A nanobody against a DUF1934 family protein from Savagea

The surface that the nanobody covered in this DUF1934 family protein from Savagea was a stretch of strands rich in methionine and other nonpolar side chains, bordered by loops carrying histidines and acidic residues. All structures and binding effects described here came from computer models, and none was measured in an experiment.

Target sequence: MEQAIQLKIRSLIQHPGHEPMIEYQKVAGTLFKKARSTYIRYDDRMSGEVIQTTLKVSERELVIFRKGAVTMKLPLTIGLRRAATYSNNGMNMQLESEAERLLVRREEDQYSIDVTYHLYANEDKLGTYELALTYTEATK

Starting nanobody sequence: QVQLQESGGGLVQAGGSLRLSCAASGNSSGFFYMGWYRQAPGKEREFVAAIIYTGSIYYADSVKGRFTISRDNAKNTVYLQMNSLKPEDTAVYYCASAFTGYWGQGTQVTVSS

Modelled complex:
């Protein structure tokens, strides 16, 4: 069962040697539950081109999927480097992703997801990233 | 937040060379993945070359050995040296910040036979 939700999102990007980039968004999205996972989908509008983001939330894992101007799959598990991918118009990179912190909270109809993760290419750390997202699930 | 300005395009004969520049301003985290893409009339944008802050460089197979990407961090500028140009290299060339989806306005490269 899908339901419409309103999302408050904070994104942080920290690349080595650069000032952090922080963005705040309020966007409409959809929530749906399938098997043992919760899916949250929204359109990211930070760059002027649309990037559809899907979060697959399960008990011990968060997978970030992005499609549009870029295509990414980032599986995130605390303390474990996972194979991840990036593609942009024929540029393909094999990455590794690792969560430093992953918190999923629910109180009645209010949910929050907070993840801090790292990306690597080969032996190089590319950066540290935060995604914090809150929404209220409609009550019946 | 990030502004990208390409320059250096023009008309050149096959076998010739051009050097493209992309000057970037704004939040410097957007320069981490800088790349060149191109789009010929009626075709999709395609990847050409990219350089990341750590120095790793990526090329499309079609330009390997002919094109060289480099960067000048002090000037926040990325360069594309294009040698041995062919008519099929004719396109609008775009500079892009790969992860944030920012694009420049493009510079026309025309290679005549």
């Amino acid at each position: 069962m899908e339901q419409a939700i309103q999302l408050k999102i904070r994104s942080l990007i920290q690349h080595p040697g650069h000032e952090p980039m922080i963005e705040y968004q309020k966007v409409a999205g959809t929530l749906f539950k399938k098997a043992r996972s919760t899916y949250i989908r929204y359109d990211d509008r930070m760059s002027g081109e649309v990037i559809q983001t899907t979060l697959k939330v399960s008990e011990r894992e968060l997978v970030i999927f992005r499609k549009g101007a870029v295509t990414m799959k980032l599986p995130l598990t605390i303390g474990l480097r996972r194979a991840a991918t990036y593609s942009n118009n024929g540029m393909n990179m094999q990455l590794e992703s690792e969560a430093e912190r992953l918190l999923v909270r629910r109180e009645e109809d209010q949910y929050s997801i907070d993840v801090t993760y790292h990306l690597y290419a080969n032996e190089d750390k590319l950066g540290t990233y935060e995604l914090a997202l809150t929404y209220t699930e409609a009550t019946k | 937040q990030v502004q990208l300005q390409e320059s250096g395009g023009g008309l050149v004969q096959a076998g010739g060379s051009l050097r493209l520049s992309c000057a970037a301003s704004g939040n410097s985290s957007g320069f981490f993945y800088m790349g060149w893409y191109r789009q010929a009339p009626g075709k999709e944008r395609e990847f050409v070359a990219a350089i990341i802050y750590t120095g790793s460089i990526y090329y499309a197979d079609s330009v390997k050995g002919r094109f060289t990407i480099s960067r000048d961090n002090a000037k926040n500028t990325v360069y594309l040296q294009m040698n041995s140009l062919k008519p099929e290299d004719t396109a609008v060339y775009y500079c892009a910040s790969a992860f944030t989806g920012y694009w420049g306005q493009g510079t026309q490269v025309t290679v005549s036979s």

Residues are numbered sequentially along each chain, rather than by an antibody scheme. At the outset, CDR1 lay against target H15 and M21, CDR2 reached target H18, M91 and D124, and CDR3 met target S47 and Y86. Framework residues Y37, R45 and F47 engaged the target loop from N88 to G90 and nearby E49. Each variant was built from, and compared with, the best design so far, called the parent sequence. Mutations always refer to the nanobody.

F32H with S56K left predicted binding about the same. In CDR1, histidine kept the phenylalanine's contact with target H15 and added P16, while position 56 in CDR2 stayed peripheral, grazing target N122 instead of D124. Hydrogen bonds were gained and lost elsewhere, and the parent sequence was retained.

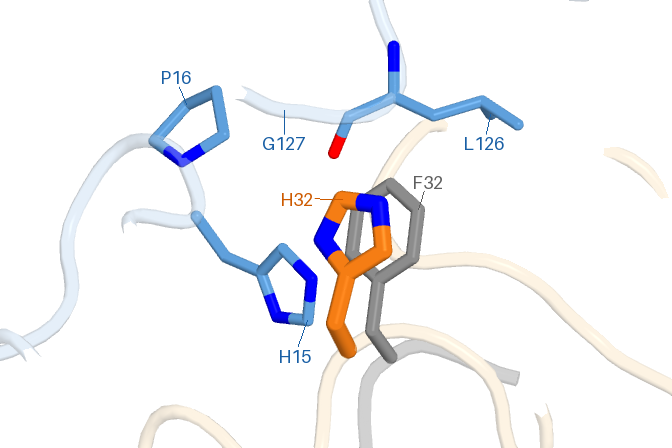
F32H beside target H15, P16 and L126, with the old side chain gray, the new one orange and target residues blue. The close-ups each come from a single predicted structure, whose polar contacts are dashed; the description keeps to bonds found in a majority of the models.

S28E with F99V made a poorer predicted binder, which could not be placed reliably on the target. S28 in CDR1 had only brushed target H18, whereas F99 in CDR3 had rested against target Y86. Losing that aromatic contact was a plausible cause, though the added negative charge could also have mattered.

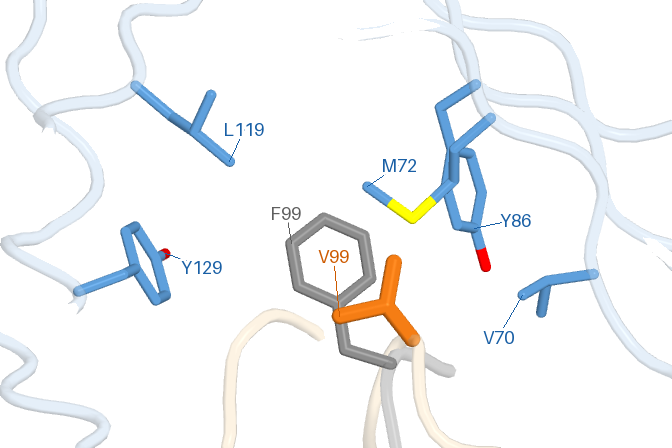
F99V near target M72, Y86 and Y129.

The variant carrying S29D and A98S was an equally good predicted binder and was not kept. Position 29 extended its contacts from target M21 to I13 and H15, with a backbone hydrogen bond to the latter. In CDR3, position 98 lost its backbone hydrogen bonds to target Y86 and N88, so the two effects may have cancelled.

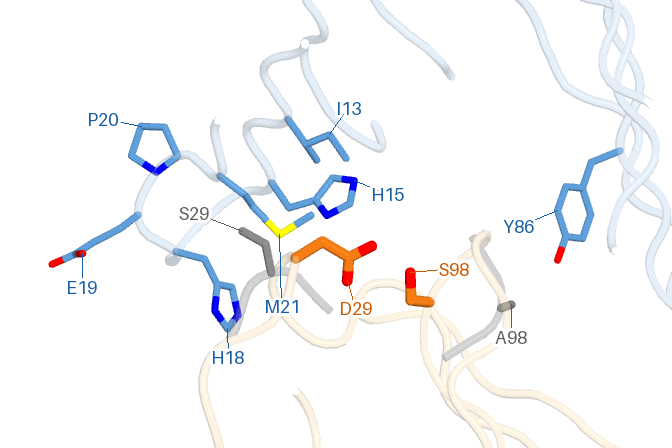
S29D and A98S with target I13, H15, M21 and Y86.

Y58L and T100L together also left the prediction essentially unchanged. In CDR2, leucine only skimmed target M91 and M93, where the tyrosine ring had lain. In CDR3, L100 came near more of the target than threonine had, including I13 and M21, but only loosely. The parent sequence stayed.

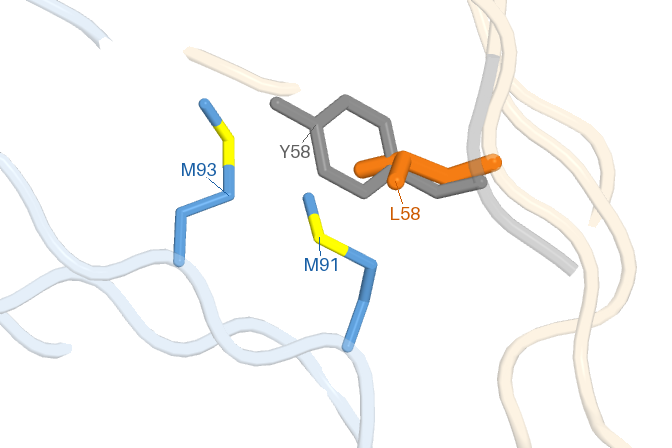
Y58L next to target M91 and M93.

F32Y with I52R gave a better predicted binder. Tyrosine kept the ring contact with target H15 and extended it to P16 and H18. In CDR2, I52 had hardly reached target L126, but the long, positively charged arginine formed a salt bridge with target D124, which lost its hydrogen bond to nanobody T54. Nanobody N27 and S29 also gained hydrogen bonds to the target backbone. Either mutation could have driven the improvement, and both passed into the new parent sequence.

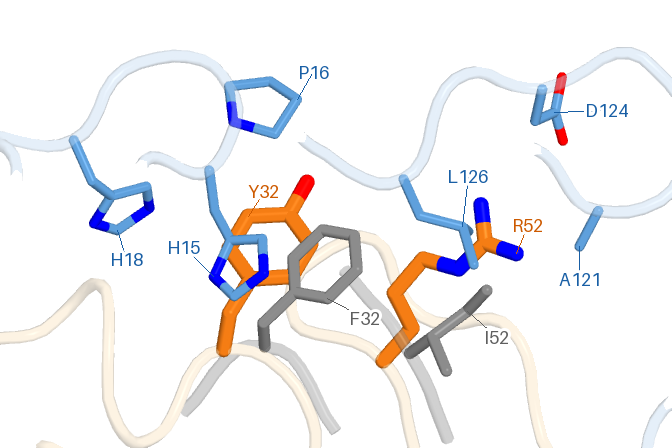
F32Y and I52R with target H15, P16, H18, D124 and L126.

S28N with F99K was a far poorer predicted binder, with no dependable bound arrangement. In the parent sequence, S28 hydrogen-bonded to target H18, and F99 sat among target M72, Y86 and M93. A lysine charge would probably be costly in such nonpolar surroundings, although the asparagine may also have disturbed the bond to H18.

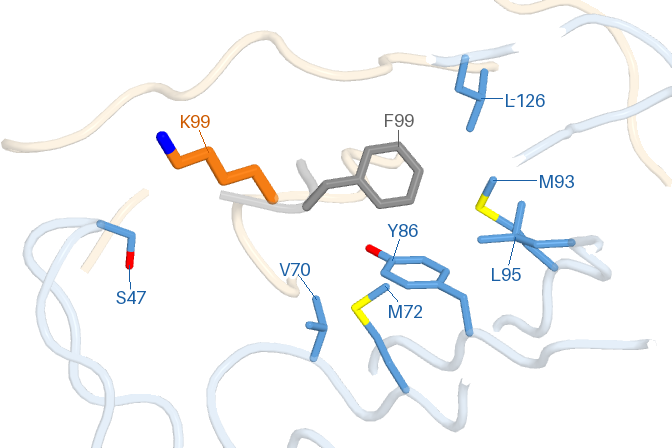
F99K among target M72, Y86, M93 and L95.

The CDR3 pair T100R and G101N produced a much poorer predicted binder. Where threonine had made only glancing contacts, arginine lay against target I13, M21 and M46 and formed salt bridges with E23 and D44, but it also approached the like charge of target R66. N101 kept the glycine's backbone bond to target S47 and added contacts with I51 and V70. Meanwhile nanobody S29 and Y33 lost hydrogen bonds to the target backbone. Repulsion or a displaced CDR1 may have outweighed the new salt bridges.

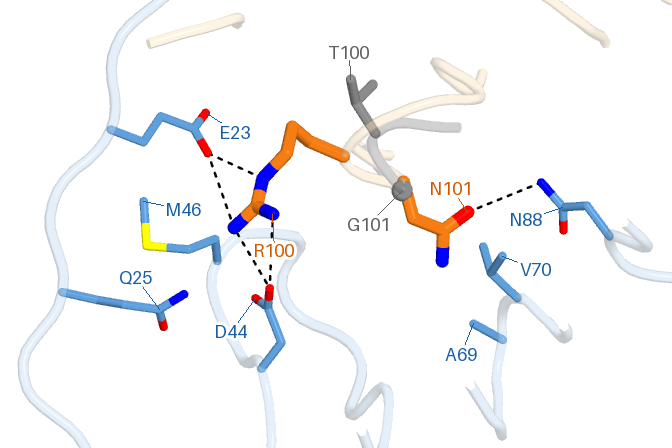
T100R and G101N with target E23, D44, M46 and V70.

Y58K combined with Y102V was also a far poorer predicted binder, and its position on the target was uncertain. Y102 in CDR3 had hydrogen-bonded to target E23 and leaned on S47, and valine could not supply that bond. Y58 had only lightly touched target M91 and M93, but lysine would have brought a charge toward those methionines.

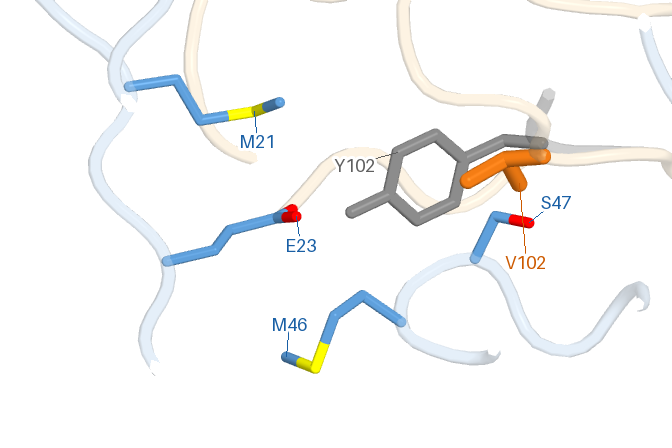
Y102V, with the variant laid onto the parent sequence's pose, near target M21, E23, M46 and S47.

With G30S and Y33S, both in CDR1, the nanobody became a much poorer predicted binder and lacked a convincing pose. G30 had just grazed target M21, while Y33 had touched target H15 and L126 and hydrogen-bonded to the L126 backbone. Serine was probably too short to replace that ring, and losing the glycine may have restricted the loop.

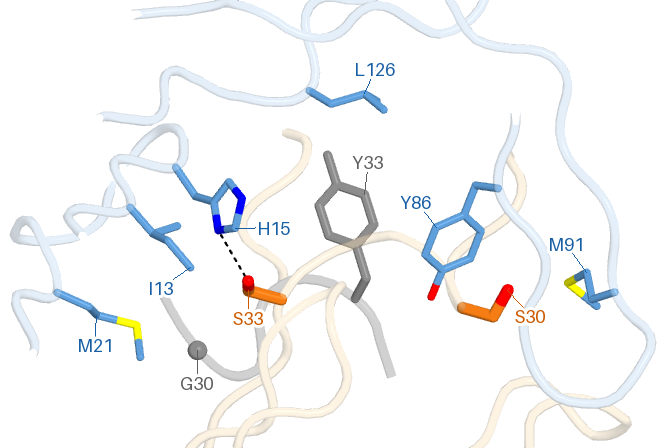
Y33S and G30S with target H15, M21, M91 and L126.

S29D with Y102K gave a far poorer predicted binder that could not be docked with confidence. S29 now touched target I13 and hydrogen-bonded to the backbone at H15 and E19. Aspartate had been tolerated here earlier, but on another parent sequence, and it cannot normally donate a side-chain hydrogen bond as serine does. Replacing the tyrosine that bonded to target E23 was an equally possible cause.

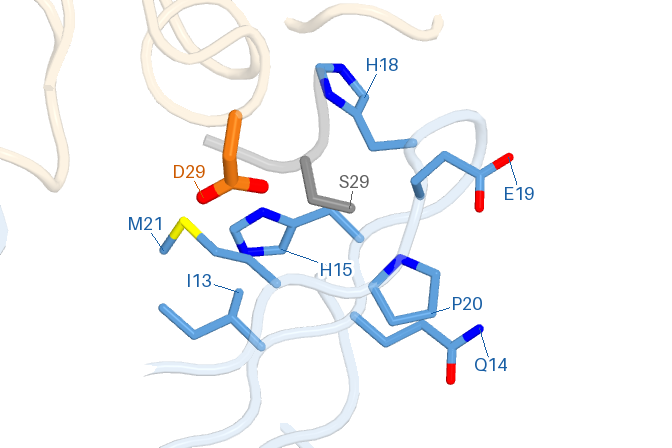
S29D beside target I13, H15, H18 and E19.

G30W and Y58D likewise made a much poorer predicted binder, with no trustworthy complex to inspect. Both original residues had made only faint contacts, G30 with target M21 and Y58 with target M91 and M93. Tryptophan may have been too bulky for the CDR1 loop, and aspartate ill suited to the methionines.

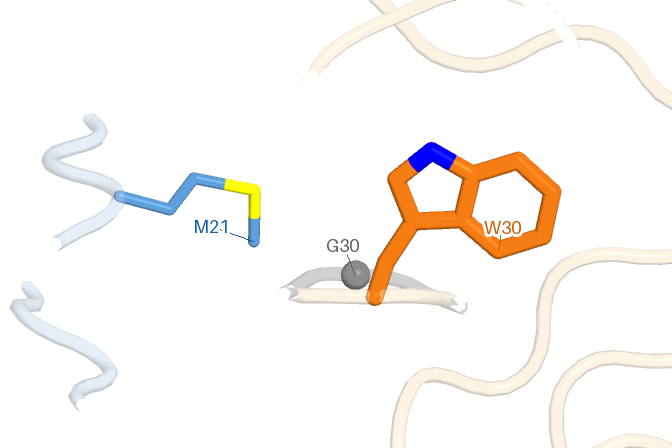
G30W next to target M21.

A far poorer predicted binder came from S28I with Y32F, again without a settled pose. S28 had hydrogen-bonded to target H18, and Y32 had covered target H15, P16 and H18, so both mutations removed a hydroxyl beside the same loop. The starting design had docked with phenylalanine at 32, which cast some suspicion on the isoleucine without isolating it.

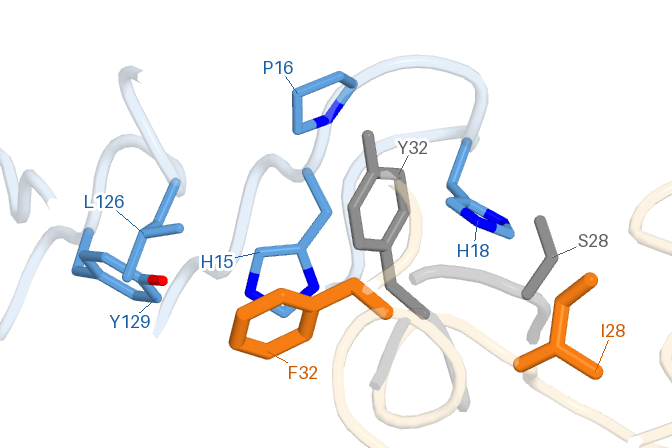
Y32F and S28I with target H15, P16 and H18.

N27F with S28Q was a much poorer predicted binder, and its placement was unresolved. N27 had hydrogen-bonded to the backbone of target P20 and touched M21, next to the bond from S28 to target H18. A nonpolar ring and a longer amide probably could not reproduce these short polar links.

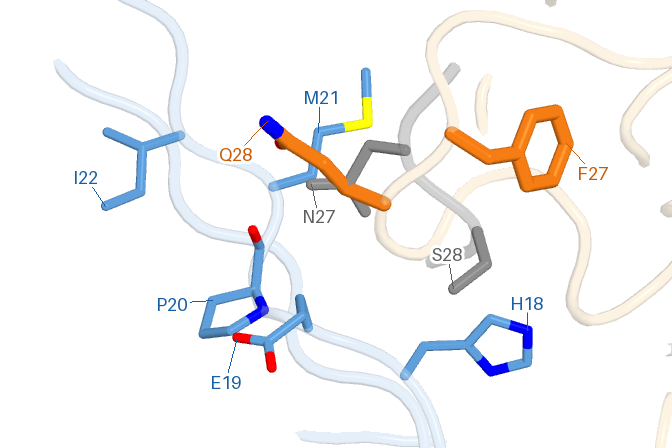
S28Q and N27F along target H18, E19, P20 and M21.

G30T and G101P yielded a poorer predicted binder. Threonine made firmer contact with target M21 than glycine had, and proline kept the backbone bond to target S47 while adding I51 and A69. Nanobody Y33 moved from target H15 and L126 to M91 and M93. The contacts did not clearly explain the decline, though replacing the glycines may have strained the loops.

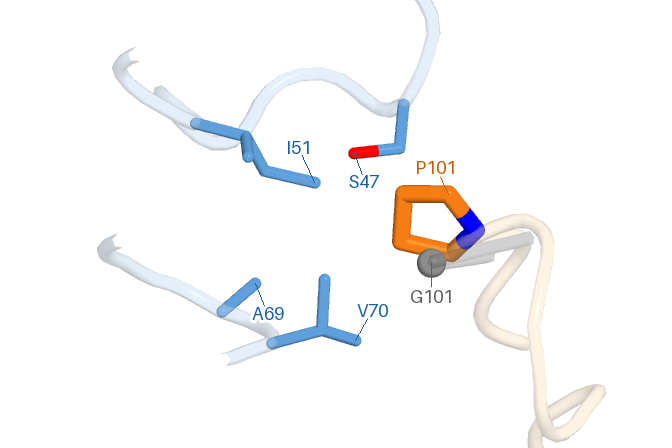
G101P near target S47, I51, A69 and V70.

Y58W with T100V was neither a better nor a poorer predicted binder, and it was set aside. Tryptophan settled against target M91, and valine against target I13, where the earlier residues had been only loosely engaged. As with the leucines, nonpolar replacements were tolerated at these positions without a net gain.

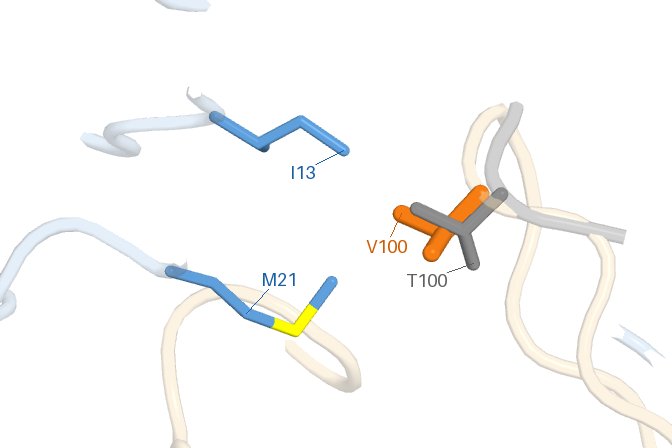
T100V beside target I13 and M21.

S29G with Y53M made a far poorer predicted binder, for which no reliable pose emerged. Glycine removed the serine hydroxyl beside the backbone of target H15 and E19, and methionine replaced the CDR2 ring that had rested on target H18. Either could have loosened the hold on this loop.

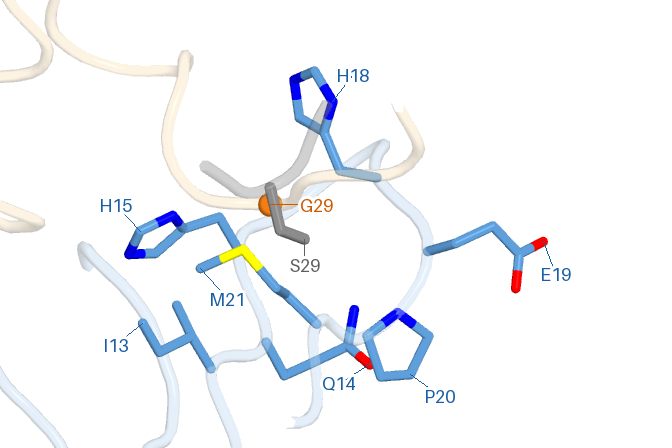
S29G with target I13, H15, H18 and E19.

Y33F with A98I gave a far better predicted binder. Without its hydroxyl, the ring at 33 gave up target H15 and L126, including the backbone hydrogen bond, and lay against M91 and M93. Isoleucine reached target Y86 and M91, whereas alanine had scarcely met Y86. Nanobody S28 also exchanged its hydrogen bond to target H18 for one to the E19 backbone. Fuller nonpolar coverage around target M91 was a likely explanation, though neither mutation was tested alone. Both entered the parent sequence.

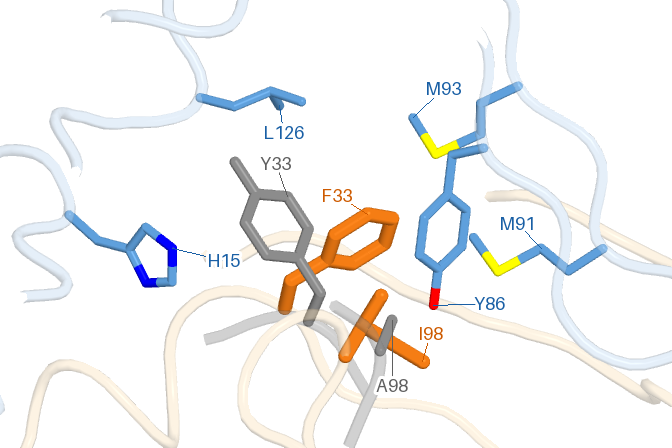
Y33F and A98I with target Y86, M91, M93 and L126.

S28T with G101N was a poorer predicted binder. Threonine lost the serine's bond to the target E19 backbone and only brushed H18. Asparagine kept the backbone bond to target S47, added hydrogen bonds to S47 and E49, and touched I51 and V70. Those gains may have been outweighed by the loss in CDR1 or by a backbone that preferred glycine.

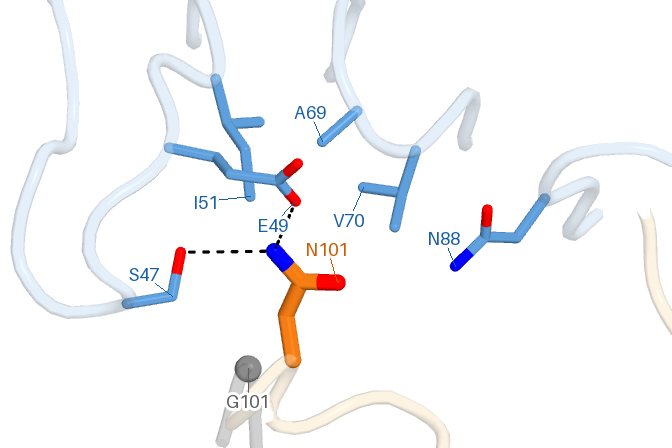
G101N among target S47, E49, I51 and V70.

The best design overall therefore carried F32Y, Y33F, I52R and A98I. It was a far better predicted binder than the starting nanobody, although its interface was modelled with only moderate confidence.

Final nanobody sequence: QVQLQESGGGLVQAGGSLRLSCAASGNSSGFYFMGWYRQAPGKEREFVAAIRYTGSIYYADSVKGRFTISRDNAKNTVYLQMNSLKPEDTAVYYCASIFTGYWGQGTQVTVSS

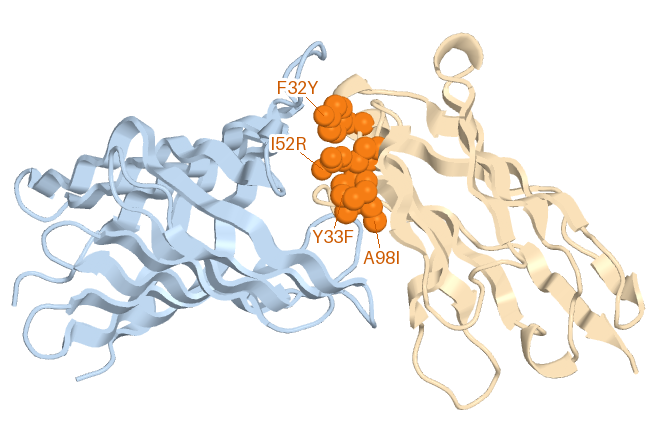
The final complex, with the target pale blue, the nanobody pale orange and side chains that differ from the start as orange spheres.

The predictions favored nonpolar side chains over target Y86, M91, M93 and L126, supplied by nanobody F33, I98 and F99. Around that patch they favored arginine at 52 opposite target D124, tyrosine at 102 bonding to target E23, and tyrosines at 32 and 53 against the histidine loop. Small polar residues at 27, 28 and 29 suited the target backbone from H15 to P20. Framework residues Y37, R45 and F47 held the loop around target N89, but were never varied.

Positions 58 and 100 accepted other nonpolar residues, while variants with a charge at 58, 99, 100 or 102 fared badly, as did every variant replacing S28, G30 or G101. Because mutations always came in pairs, these preferences remained inferences. Overall, the predictions favored covering the methionine patch, keeping charges away from it, and leaving the small residues of the loops in place.